The target is a DUF3024 domain-containing protein from Lewinellaceae, and the sequence shown may be one domain of it. The site for the antibody Fv consisted largely of loops, including the C-terminal stretch, with contributions from neighbouring strands and helices.

Target sequence: MDNIKEYLDQYVQSIRPPAEIRPNLDINYSIENHSVYINEVRPRDYGNLADYRSYPNVKFTYVKSRNIWKIYWMRADLKWHAYTPAKEVNTIEDAIKVYDADEYGCFKG

Starting Fv: VH: EVQLVQSGGGLVQPGRSLRLSCTASGFFFMLGKMSWVRQAPGKGLEWVGFIRNKVNRLTTEYAASVKGRFTISRDDSKSIAYLQMNSLKTEDTAVYYCTRRKDFSYYWGQGTLVTVSS VL: DVVMTQSPLSLPVTPGEPASISCRSSQSLLNSNNSNMLDWYLQKPGQSPQLLIYLASNRLSGVPDRFSGSGSGTDFTLKISRVEAEDVGVYYCMQSIQTPLKTFGPGTKVDIK

Predicted structure:
């Protein structure tokens, strides 16, 4: 997990919106247990800068016994579902490529 | 609630230019990629290209049949996607659709007819 | 480039009877995760196209269960178990294995009688 933080820092910094947009929309990541989340950070209600929320777009879960990453997306039921086009990938870099492409509009806005 | 409303189009002569517009509502436009698909009269669907979001540096991809002549752009502040069509040919005659993919679903504009004829 | 073909190109049907549409690709549509990068669309008369099936066999929410998709690799089938009048239109398959390129098949026109 620690060796991926430098990669994630660089990637997320590269996809953050311009500074003037960030009060209304920013991107960060978080790591909890064995999972990496990429999050939208924005007001719950547009223009209400007093009530910021973090909305996870994607979850990558590391499975140590198999040395792979599972990819999940958030559906309208507010539950994590396996990302059927690419349920598993070998590296965090491959997981990021899947997220970045967002072929089916499942991760980004 | 997702809506894509198209404008522009019409009759133009070969070699001329035309710009189509696609105005979006009901979703967070600046995060999504926007695509164009066309359909010649009586023919099937043909993917034209798409533009990625600003986070992905607004990069574009095009079908070989239009590359170098067509340019896709967007104005996130107005929630509008554009298709600039230059050096138009009679084979570009088609109904042009803007599209957006969200949660595997596809959302389509109403279509805009472009006729390229002398 | 991937070439997509469909058979038949025209399919007259009687309501209540089954219908079957074939789609073939010049290259395998299986990605490295064994997902088939093939979608099915219906364009009803006078309407924009609509997605029915994604990843070869997954029915989109709200699509009637009389529609089913099957197949893998280069050969795919869309079946309608009992055709209804509202099912008339042109059915397209589309590949997305050649990211970023998309290719539609030529379409199958389903019409009554």
């Amino acid at each position: 997990m620690d060796n991926i933080k430098e990669y994630l820092d660089q990637y997320v910094q590269s996809i953050r919106p311009p500074a003037e947009i960030r009060p209304n929309l920013d991107i960060n990541y978080s790591i909890e247990n064995h999972s990496v989340y990429i999050n939208e950070v924005r007001p719950r209600d547009y223009g209400n800068l007093a009530d910021y929320r973090s909305y996870p777009n994607v979850k990558f879960t590391y499975v140590k016994s198999r040395n792979i990453w599972k990819i999940y997306w958030m559906r309208a039921d507010l539950k994590w579902h396996a990302y059927t086009p690419a349920k598993e990938v070998n590296t965090i870099e491959d997981a990021i490529k899947v997220y970045d492409a967002d072929e089916y509009g499942c991760f980004k806005g | 609630e997702v809506q894509l409303v198209q404008s522009g189009g019409g009759l133009v002569q070969p070699g001329r230019s035309l710009r189509l517009s696609c105005t979006a509502s009901g979703f967070f436009f600046m995060l999504g990629k926007m695509s164009w698909v066309r359909q010649a009269p009586g023919k099937g669907l043909e993917w034209v290209g798409f533009i990625r979001n600003k986070v992905n540096r607004l990069t574009t991809e095009y079908a070989a049949s239009v590359k170098g002549r067509f340019t896709i752009s967007r104005d996130d502040s107005k929630s509008i996607a554009y298709l600039q069509m230059n050096s138009l040919k009679t084979e570009d005659t088609a109904v042009y659709y803007c599209t957006r993919r969200k949660d595997f679903s596809y959302y389509w504009g109403q279509g805009t007819l472009v006729t390229v004829s002398s | 480039d991937v070439v997509m073909t469909q058979s038949p190109l025209s399919l007259p049907v009687t309501p209540g009877e089954p219908a079957s549409i074939s789609c073939r690709s010049s290259q395998s549509l299986l990605n490295s995760n064994n997902s088939n990068m093939l979608d099915w669309y219906l364009q009803k008369p006078g309407q924009s196209p609509q997605l029915l099936i994604y990843l070869a066999s997954n029915r989109l929410s709200g699509v009637p269960d009389r529609f089913s998709g099957s197949g893998s690799g280069t050969d795919f089938t869309l079946k309608i178990s009992r055709v209804e009048a509202e099912d008339v239109g042109v059915y397209y398959c589309m590949q997305s294995i050649q990211t970023p390129l998309k290719t539609f098949g030529p379409g199958t026109k389903v019409d009554i009688k």

All structures and effects on binding described here were computed, and none was measured in an experiment. Binder residues are marked VH or VL and numbered sequentially along each chain, without an antibody numbering scheme. Each step was made on the current lead, the best design up to that point, and compared with it.

## Step 1: VL 35 and 39

VL Ser35Arg/Asp39Met was predicted to weaken binding greatly. In CDR-L1, Ser35 had hydrogen-bonded to the backbone of target Thr84 and rested against Pro85, while VL Asp39 only grazed target Tyr104. The mutant could not be placed reliably on the target, so its contacts offered no explanation, and neither mutation could be blamed alone.

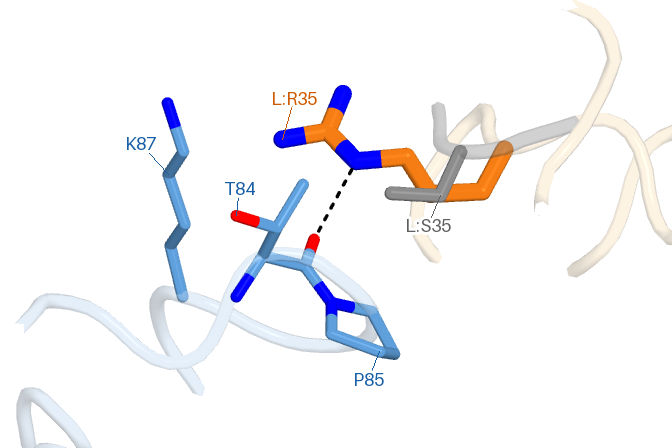
VL Ser35Arg near target Thr84, Pro85 and Lys87, with the old side chain in gray, the new one in orange and target residues in blue. These views use one predicted model apiece and draw its polar contacts as dashes; only those that persist from model to model count as bonds in the text.

## Step 2: VH 31 and VL 33

With VH Leu31His/VL Asn33Ile, the modelled interaction got weaker. VH Leu31 in CDR-H1 had packed against target Leu25, Glu40 and Gly109, whereas histidine made only glancing contacts. VL Ile33 in CDR-L1 met target Asp94 instead of Ala86 and lacked the asparagine's hydrogen bonds to the backbone of target Lys87 and Glu88. Either loss could have contributed.

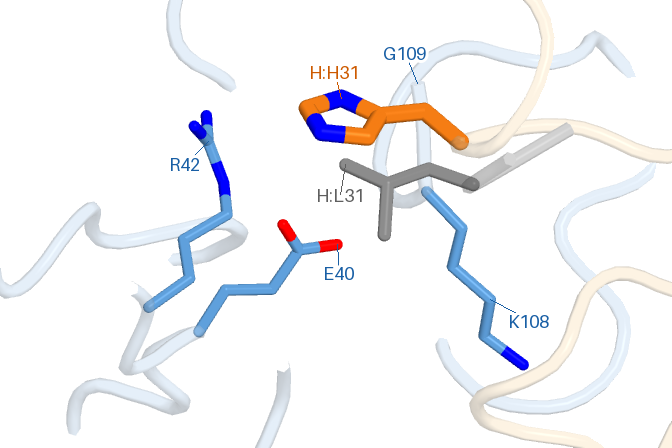
VH Leu31His near target Glu40, Arg42, Lys108 and Gly109, with the old binder superimposed on the new pose.

## Step 3: VH 103

VH Asp103Met made the modelled interaction much weaker. This CDR-H3 aspartate had lain against target Trp73 and formed main-chain hydrogen bonds with target Tyr104 and Gly105. No trustworthy pose emerged for the methionine variant, leaving the drop unexplained. The starting design remained the lead.

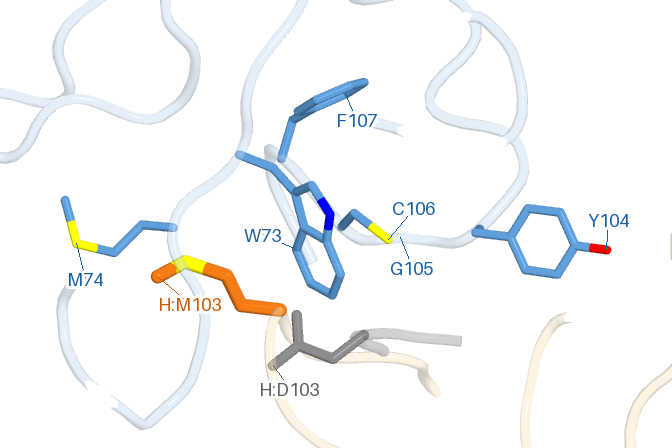
VH Asp103Met beside target Trp73, Tyr104, Gly105 and Cys106.

## Step 4: VH 31 and 54

VH Leu31Arg/Lys54Arg was predicted to strengthen binding, and this design became the current lead. Where leucine had offered only packing, VH Arg31 formed a salt bridge with target Glu40 and hydrogen bonds to target Asn57 and the Phe107 backbone, despite the nearby positive charge of target Arg42. In CDR-H2, Arg54 kept the lysine's contact with target Pro18 and added Ile21.

A long, positively charged hydrogen-bond donor plausibly suited the polar groups around target Glu40, but the mutations were not tested separately, so the gain belonged to the pair.

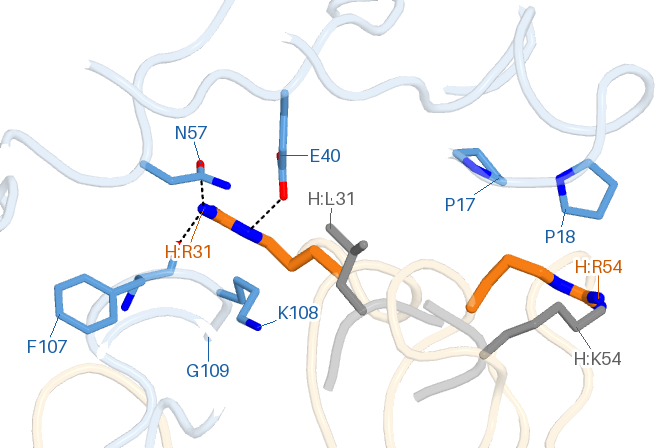
VH Leu31Arg/Lys54Arg with target Pro18, Glu40, Asn57, Phe107, Lys108 and Gly109.

## Step 5: VH 100

The modelled interaction weakened with VH Arg100His. In the current lead, this CDR-H3 arginine only brushed target Lys108 and Gly109, and histidine held no consistent contact. VH Gly32, Lys33 and Arg57 also lost hydrogen bonds to the target backbone, suggesting that the arginine helped position the other loops. It was retained.

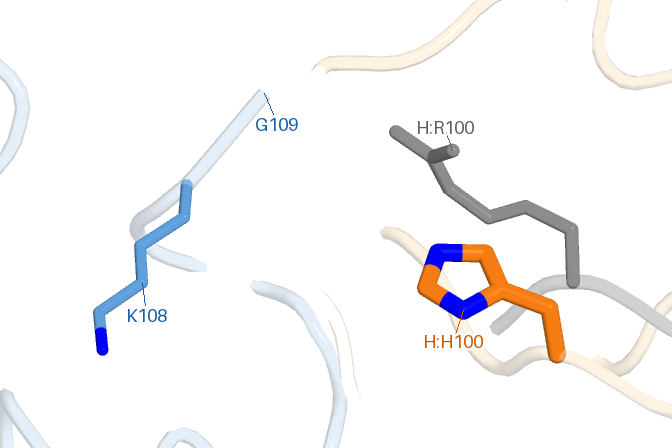
VH Arg100His near target Lys108 and Gly109.

## Step 6: VH 56

VH Asn56Leu strengthened the modelled interaction and was carried forward. The CDR-H2 asparagine had scarcely reached target Asp100 and Lys108, while leucine settled against Asp100. Elsewhere, VH Phe28, Val55 and framework Ser77 gained contacts with target Asp45, Leu25 and Tyr46, respectively, although VH Gly32 lost its main-chain bond to target Lys108. The benefit may have come from a closer fit across the VH surface.

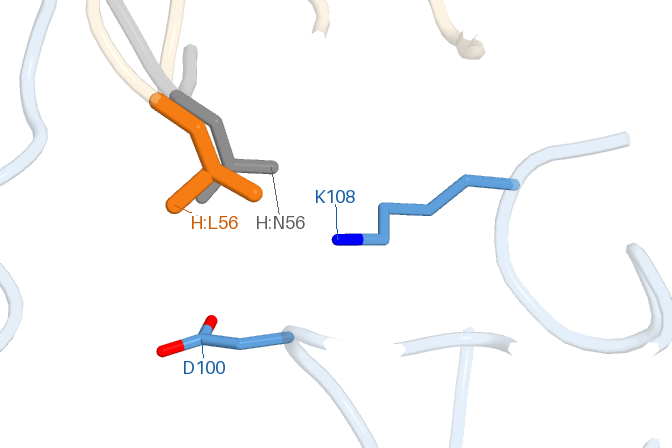
VH Asn56Leu beside target Asp100 and Lys108.

## Step 7: VH 28

VH Phe28Tyr was predicted to strengthen binding and joined the current lead. The CDR-H1 ring still lay against target Arg42, Arg44, Asp45 and Tyr46, and the residue now also hydrogen-bonded to the backbone of target Asn24. The added hydroxyl probably supplied a polar anchor at no cost to the aromatic packing.

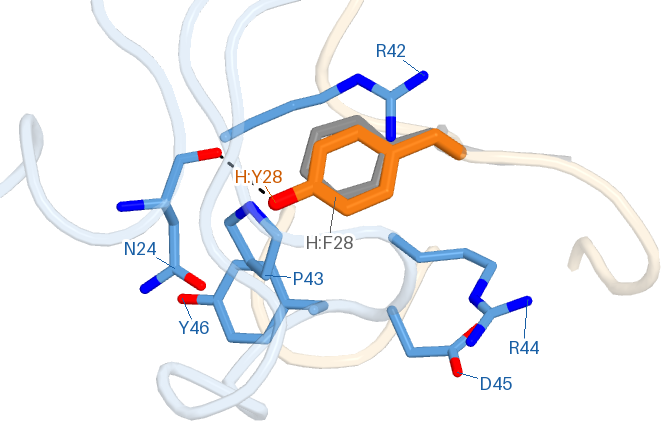
VH Phe28Tyr with target Asn24 and the stretch from Arg42 to Tyr46.

## Step 8: VH 56

VH Leu56Met left the modelled interaction about the same. Methionine leaned on target Asp100 as leucine had, suggesting that either nonpolar side chain could fill this space. Leucine stayed in the lead.

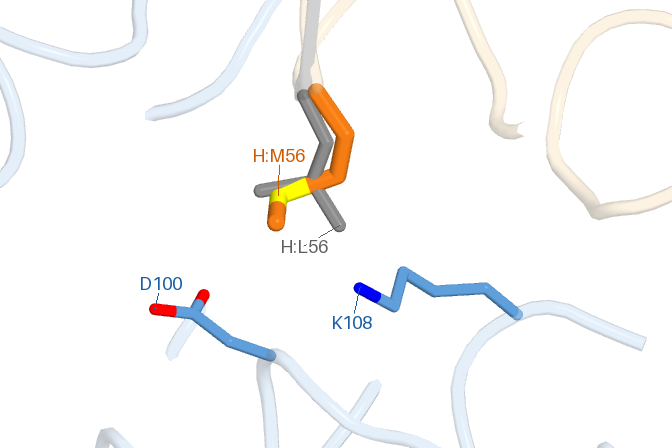
VH Leu56Met beside target Asp100 and Lys108.

## Step 9: VH 103

Predicted binding was essentially unchanged by VH Asp103Leu, which was not adopted. Leucine preserved the contact with target Trp73 and the main-chain bond to Gly105, while VH Arg101 gained a hydrogen bond to the backbone of target Glu103. The aspartate's charge therefore seemed dispensable, and its removal was unlikely to explain the methionine result.

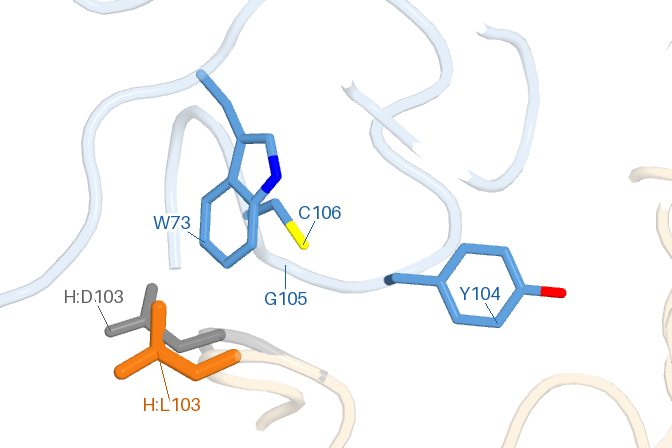
VH Asp103Leu with target Trp73, Tyr104, Gly105 and Cys106.

## Step 10: VH 28

With VH Tyr28Asn, the modelled interaction got much weaker. Asparagine merely skimmed target Arg42 and Gly109, giving up the ring's broad packing and the bond to target Asn24. VH Arg57 also lost its bonds to the backbone of target Ile15 and Arg16. A small amide apparently could not cover the surface that tyrosine did.

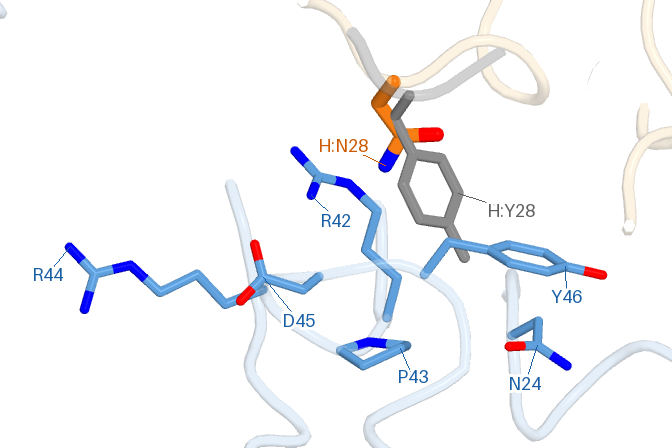
VH Tyr28Asn near target Asn24, Arg42, Arg44, Asp45 and Tyr46.

## Step 11: VL 33

VL Asn33Ala had little effect on predicted binding and was not kept. In the current lead, the asparagine touched target Ala86 but no longer made the hydrogen bonds seen in the starting design. Alanine maintained that contact, so the amide appeared to add little here.

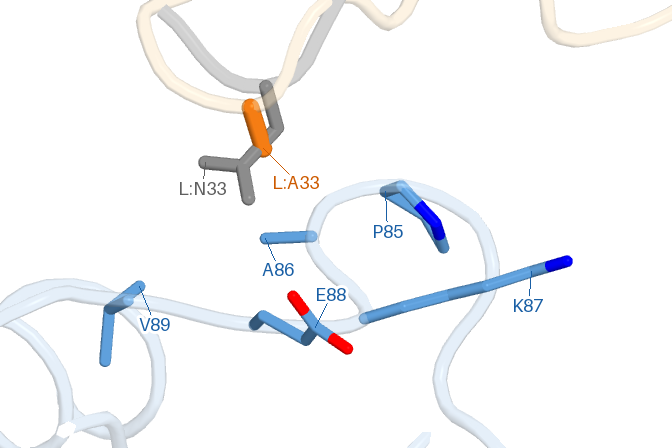
VL Asn33Ala alongside target Pro85, Ala86, Lys87 and Glu88.

## Step 12: VH 103

The modelled interaction held roughly steady with VH Asp103Tyr. Tyrosine kept the packing against target Trp73 and the main-chain bond to Gly105, while VL Ser35 lost its contact with target Pro85. The larger ring found no new partner, and aspartate stayed.

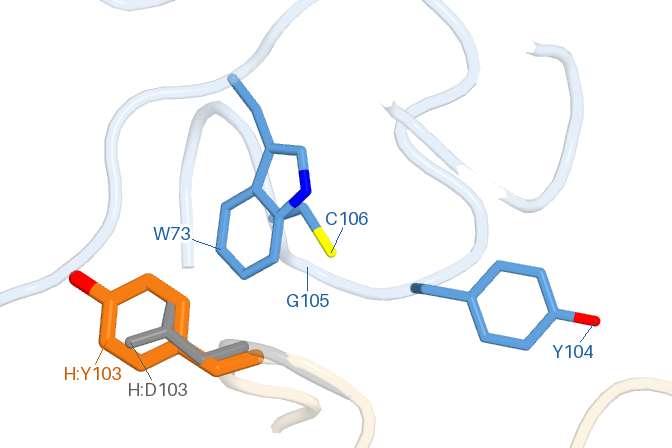
VH Asp103Tyr with target Trp73, Tyr104, Gly105 and Cys106.

## Step 13: VH 32

VH Gly32Tyr was predicted to weaken binding sharply. The CDR-H1 glycine had made only slight contact with target Lys108, and tyrosine pressed against target Gly109. Although some contacts formed elsewhere, VH Arg31 lost hydrogen bonds to target Asn57 and Gly109, and VH Lys33 lost its bond to target Ala101. The added bulk probably displaced these neighbours from their partners.

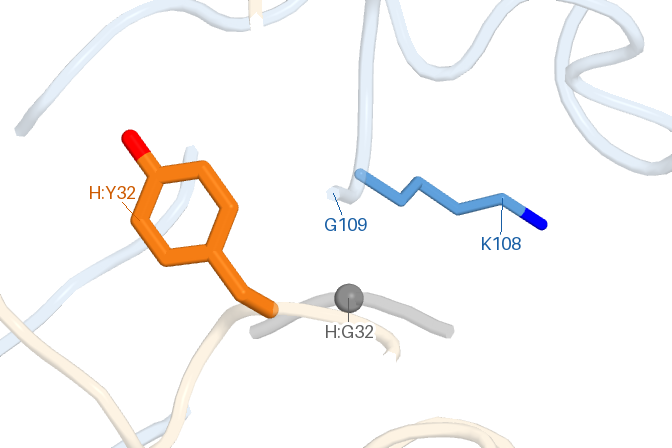
VH Gly32Tyr next to target Lys108 and Gly109.

## Step 14: VH 102

VH Lys102His made the modelled interaction weaker. The CDR-H3 lysine had rested on target Gly109, whereas histidine found no lasting contact, and VH Arg57 lost its bond to the backbone of target Ile15. Lysine's reach, and perhaps its charge near the target's C-terminus, may have mattered.

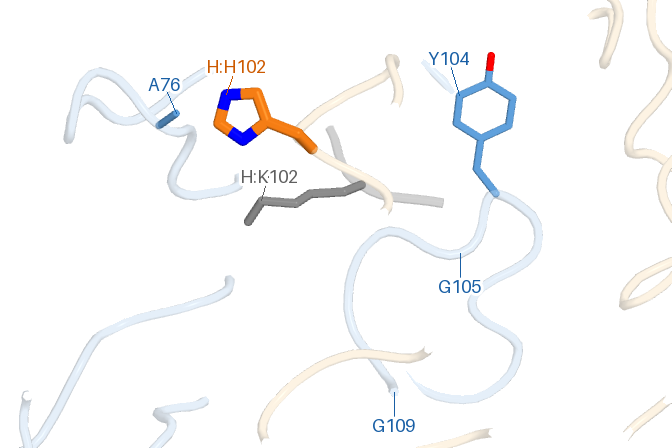
VH Lys102His near target Ala76, Tyr104, Gly105 and Gly109.

## Step 15: VH 104

VH Phe104Tyr made no appreciable difference to predicted binding. Both CDR-H3 residues nestled among target Trp73, Pro85, Tyr104 and Cys106 and made a main-chain bond with target Tyr104. Unlike at VH 28, the extra hydroxyl gained no hydrogen bond to the target, and phenylalanine was retained.

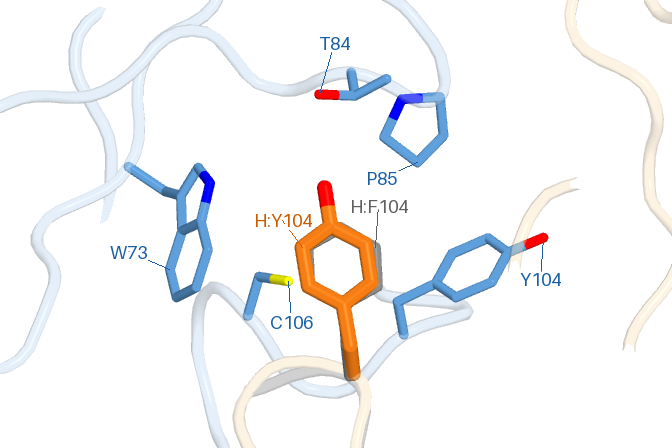
VH Phe104Tyr among target Trp73, Thr84, Pro85, Tyr104 and Cys106.

## Step 16: VH 28

After VH Tyr28Lys, the modelled interaction was far weaker. Lysine still touched target Arg42, but brought a like charge close to it and lost the contacts with target Asn24, Arg44, Asp45 and Tyr46. Repulsion may have contributed, although the similar outcome with neutral asparagine pointed to loss of the ring as the shared cause.

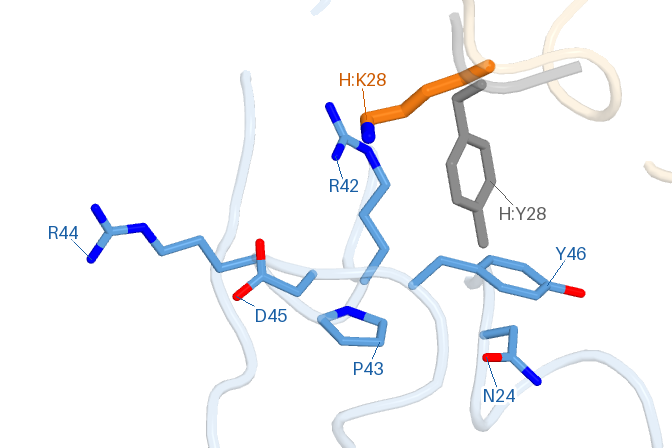
VH Tyr28Lys near target Asn24, Arg42, Arg44, Asp45 and Tyr46.

## Step 17: VH 103

VH Asp103Ile left predicted binding much as it was, and the lead did not change. Isoleucine retained the contacts with target Trp73 and Gly105 and added a main-chain bond to target Tyr104, while VH Arg101 bonded to the backbone of target Glu103. These extra hydrogen bonds brought no clear advantage.

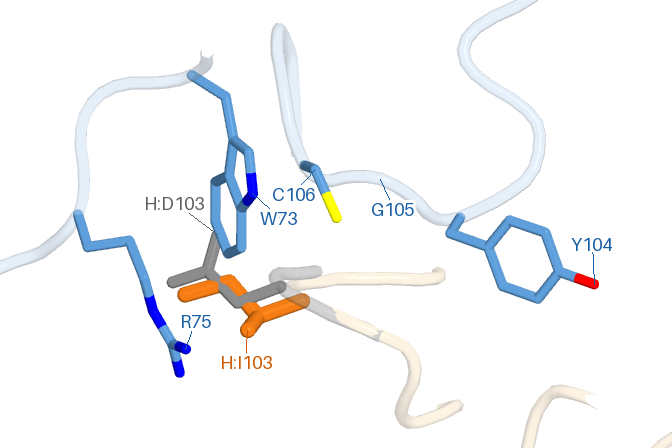
VH Asp103Ile with target Trp73, Arg75, Tyr104, Gly105 and Cys106.

## The final design

The best design carried VH Phe28Tyr/Leu31Arg/Lys54Arg/Asn56Leu, from steps 4, 6 and 7, with VL unchanged. Its modelled interaction was much stronger than that of the starting Fv, and its interface was predicted with confidence.

Final Fv: VH: EVQLVQSGGGLVQPGRSLRLSCTASGFYFMRGKMSWVRQAPGKGLEWVGFIRNRVLRLTTEYAASVKGRFTISRDDSKSIAYLQMNSLKTEDTAVYYCTRRKDFSYYWGQGTLVTVSS VL: DVVMTQSPLSLPVTPGEPASISCRSSQSLLNSNNSNMLDWYLQKPGQSPQLLIYLASNRLSGVPDRFSGSGSGTDFTLKISRVEAEDVGVYYCMQSIQTPLKTFGPGTKVDIK

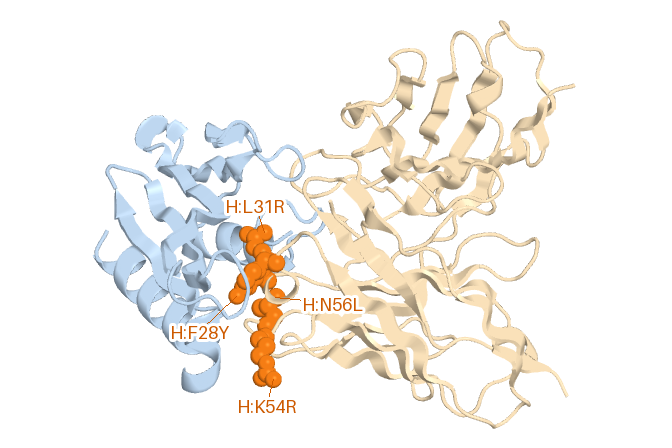
The whole final complex, with the target in pale blue, the binder in pale orange and the side chains that differ from the start as orange spheres.

## What this target wants from a binder

The predictions favored an aromatic residue at VH 28, preferably tyrosine, to cover the target surface around Arg42 and Tyr46 and bond to Asn24. They also favored arginines at VH 31 and 54, tested together and facing target Glu40 and Ile21 respectively, and leucine or methionine at VH 56 against target Asp100.

In CDR-H3, the models preferred arginine at VH 100 and lysine at VH 102 to histidine, and accepted phenylalanine or tyrosine at VH 104 beside target Trp73 and Pro85. VH 103, which bonded through its main chain, accepted aspartate, leucine, tyrosine or isoleucine. VL supported the interface around target Pro85, Glu103 and Tyr104, and alanine sufficed at VL 33.

The predictions argued most strongly against asparagine or lysine at VH 28, bulky tyrosine in place of VH Gly32 and, for reasons the contacts did not reveal, VH Asp103Met and VL Ser35Arg/Asp39Met. The pair VH Leu31His/VL Asn33Ile was also disfavored.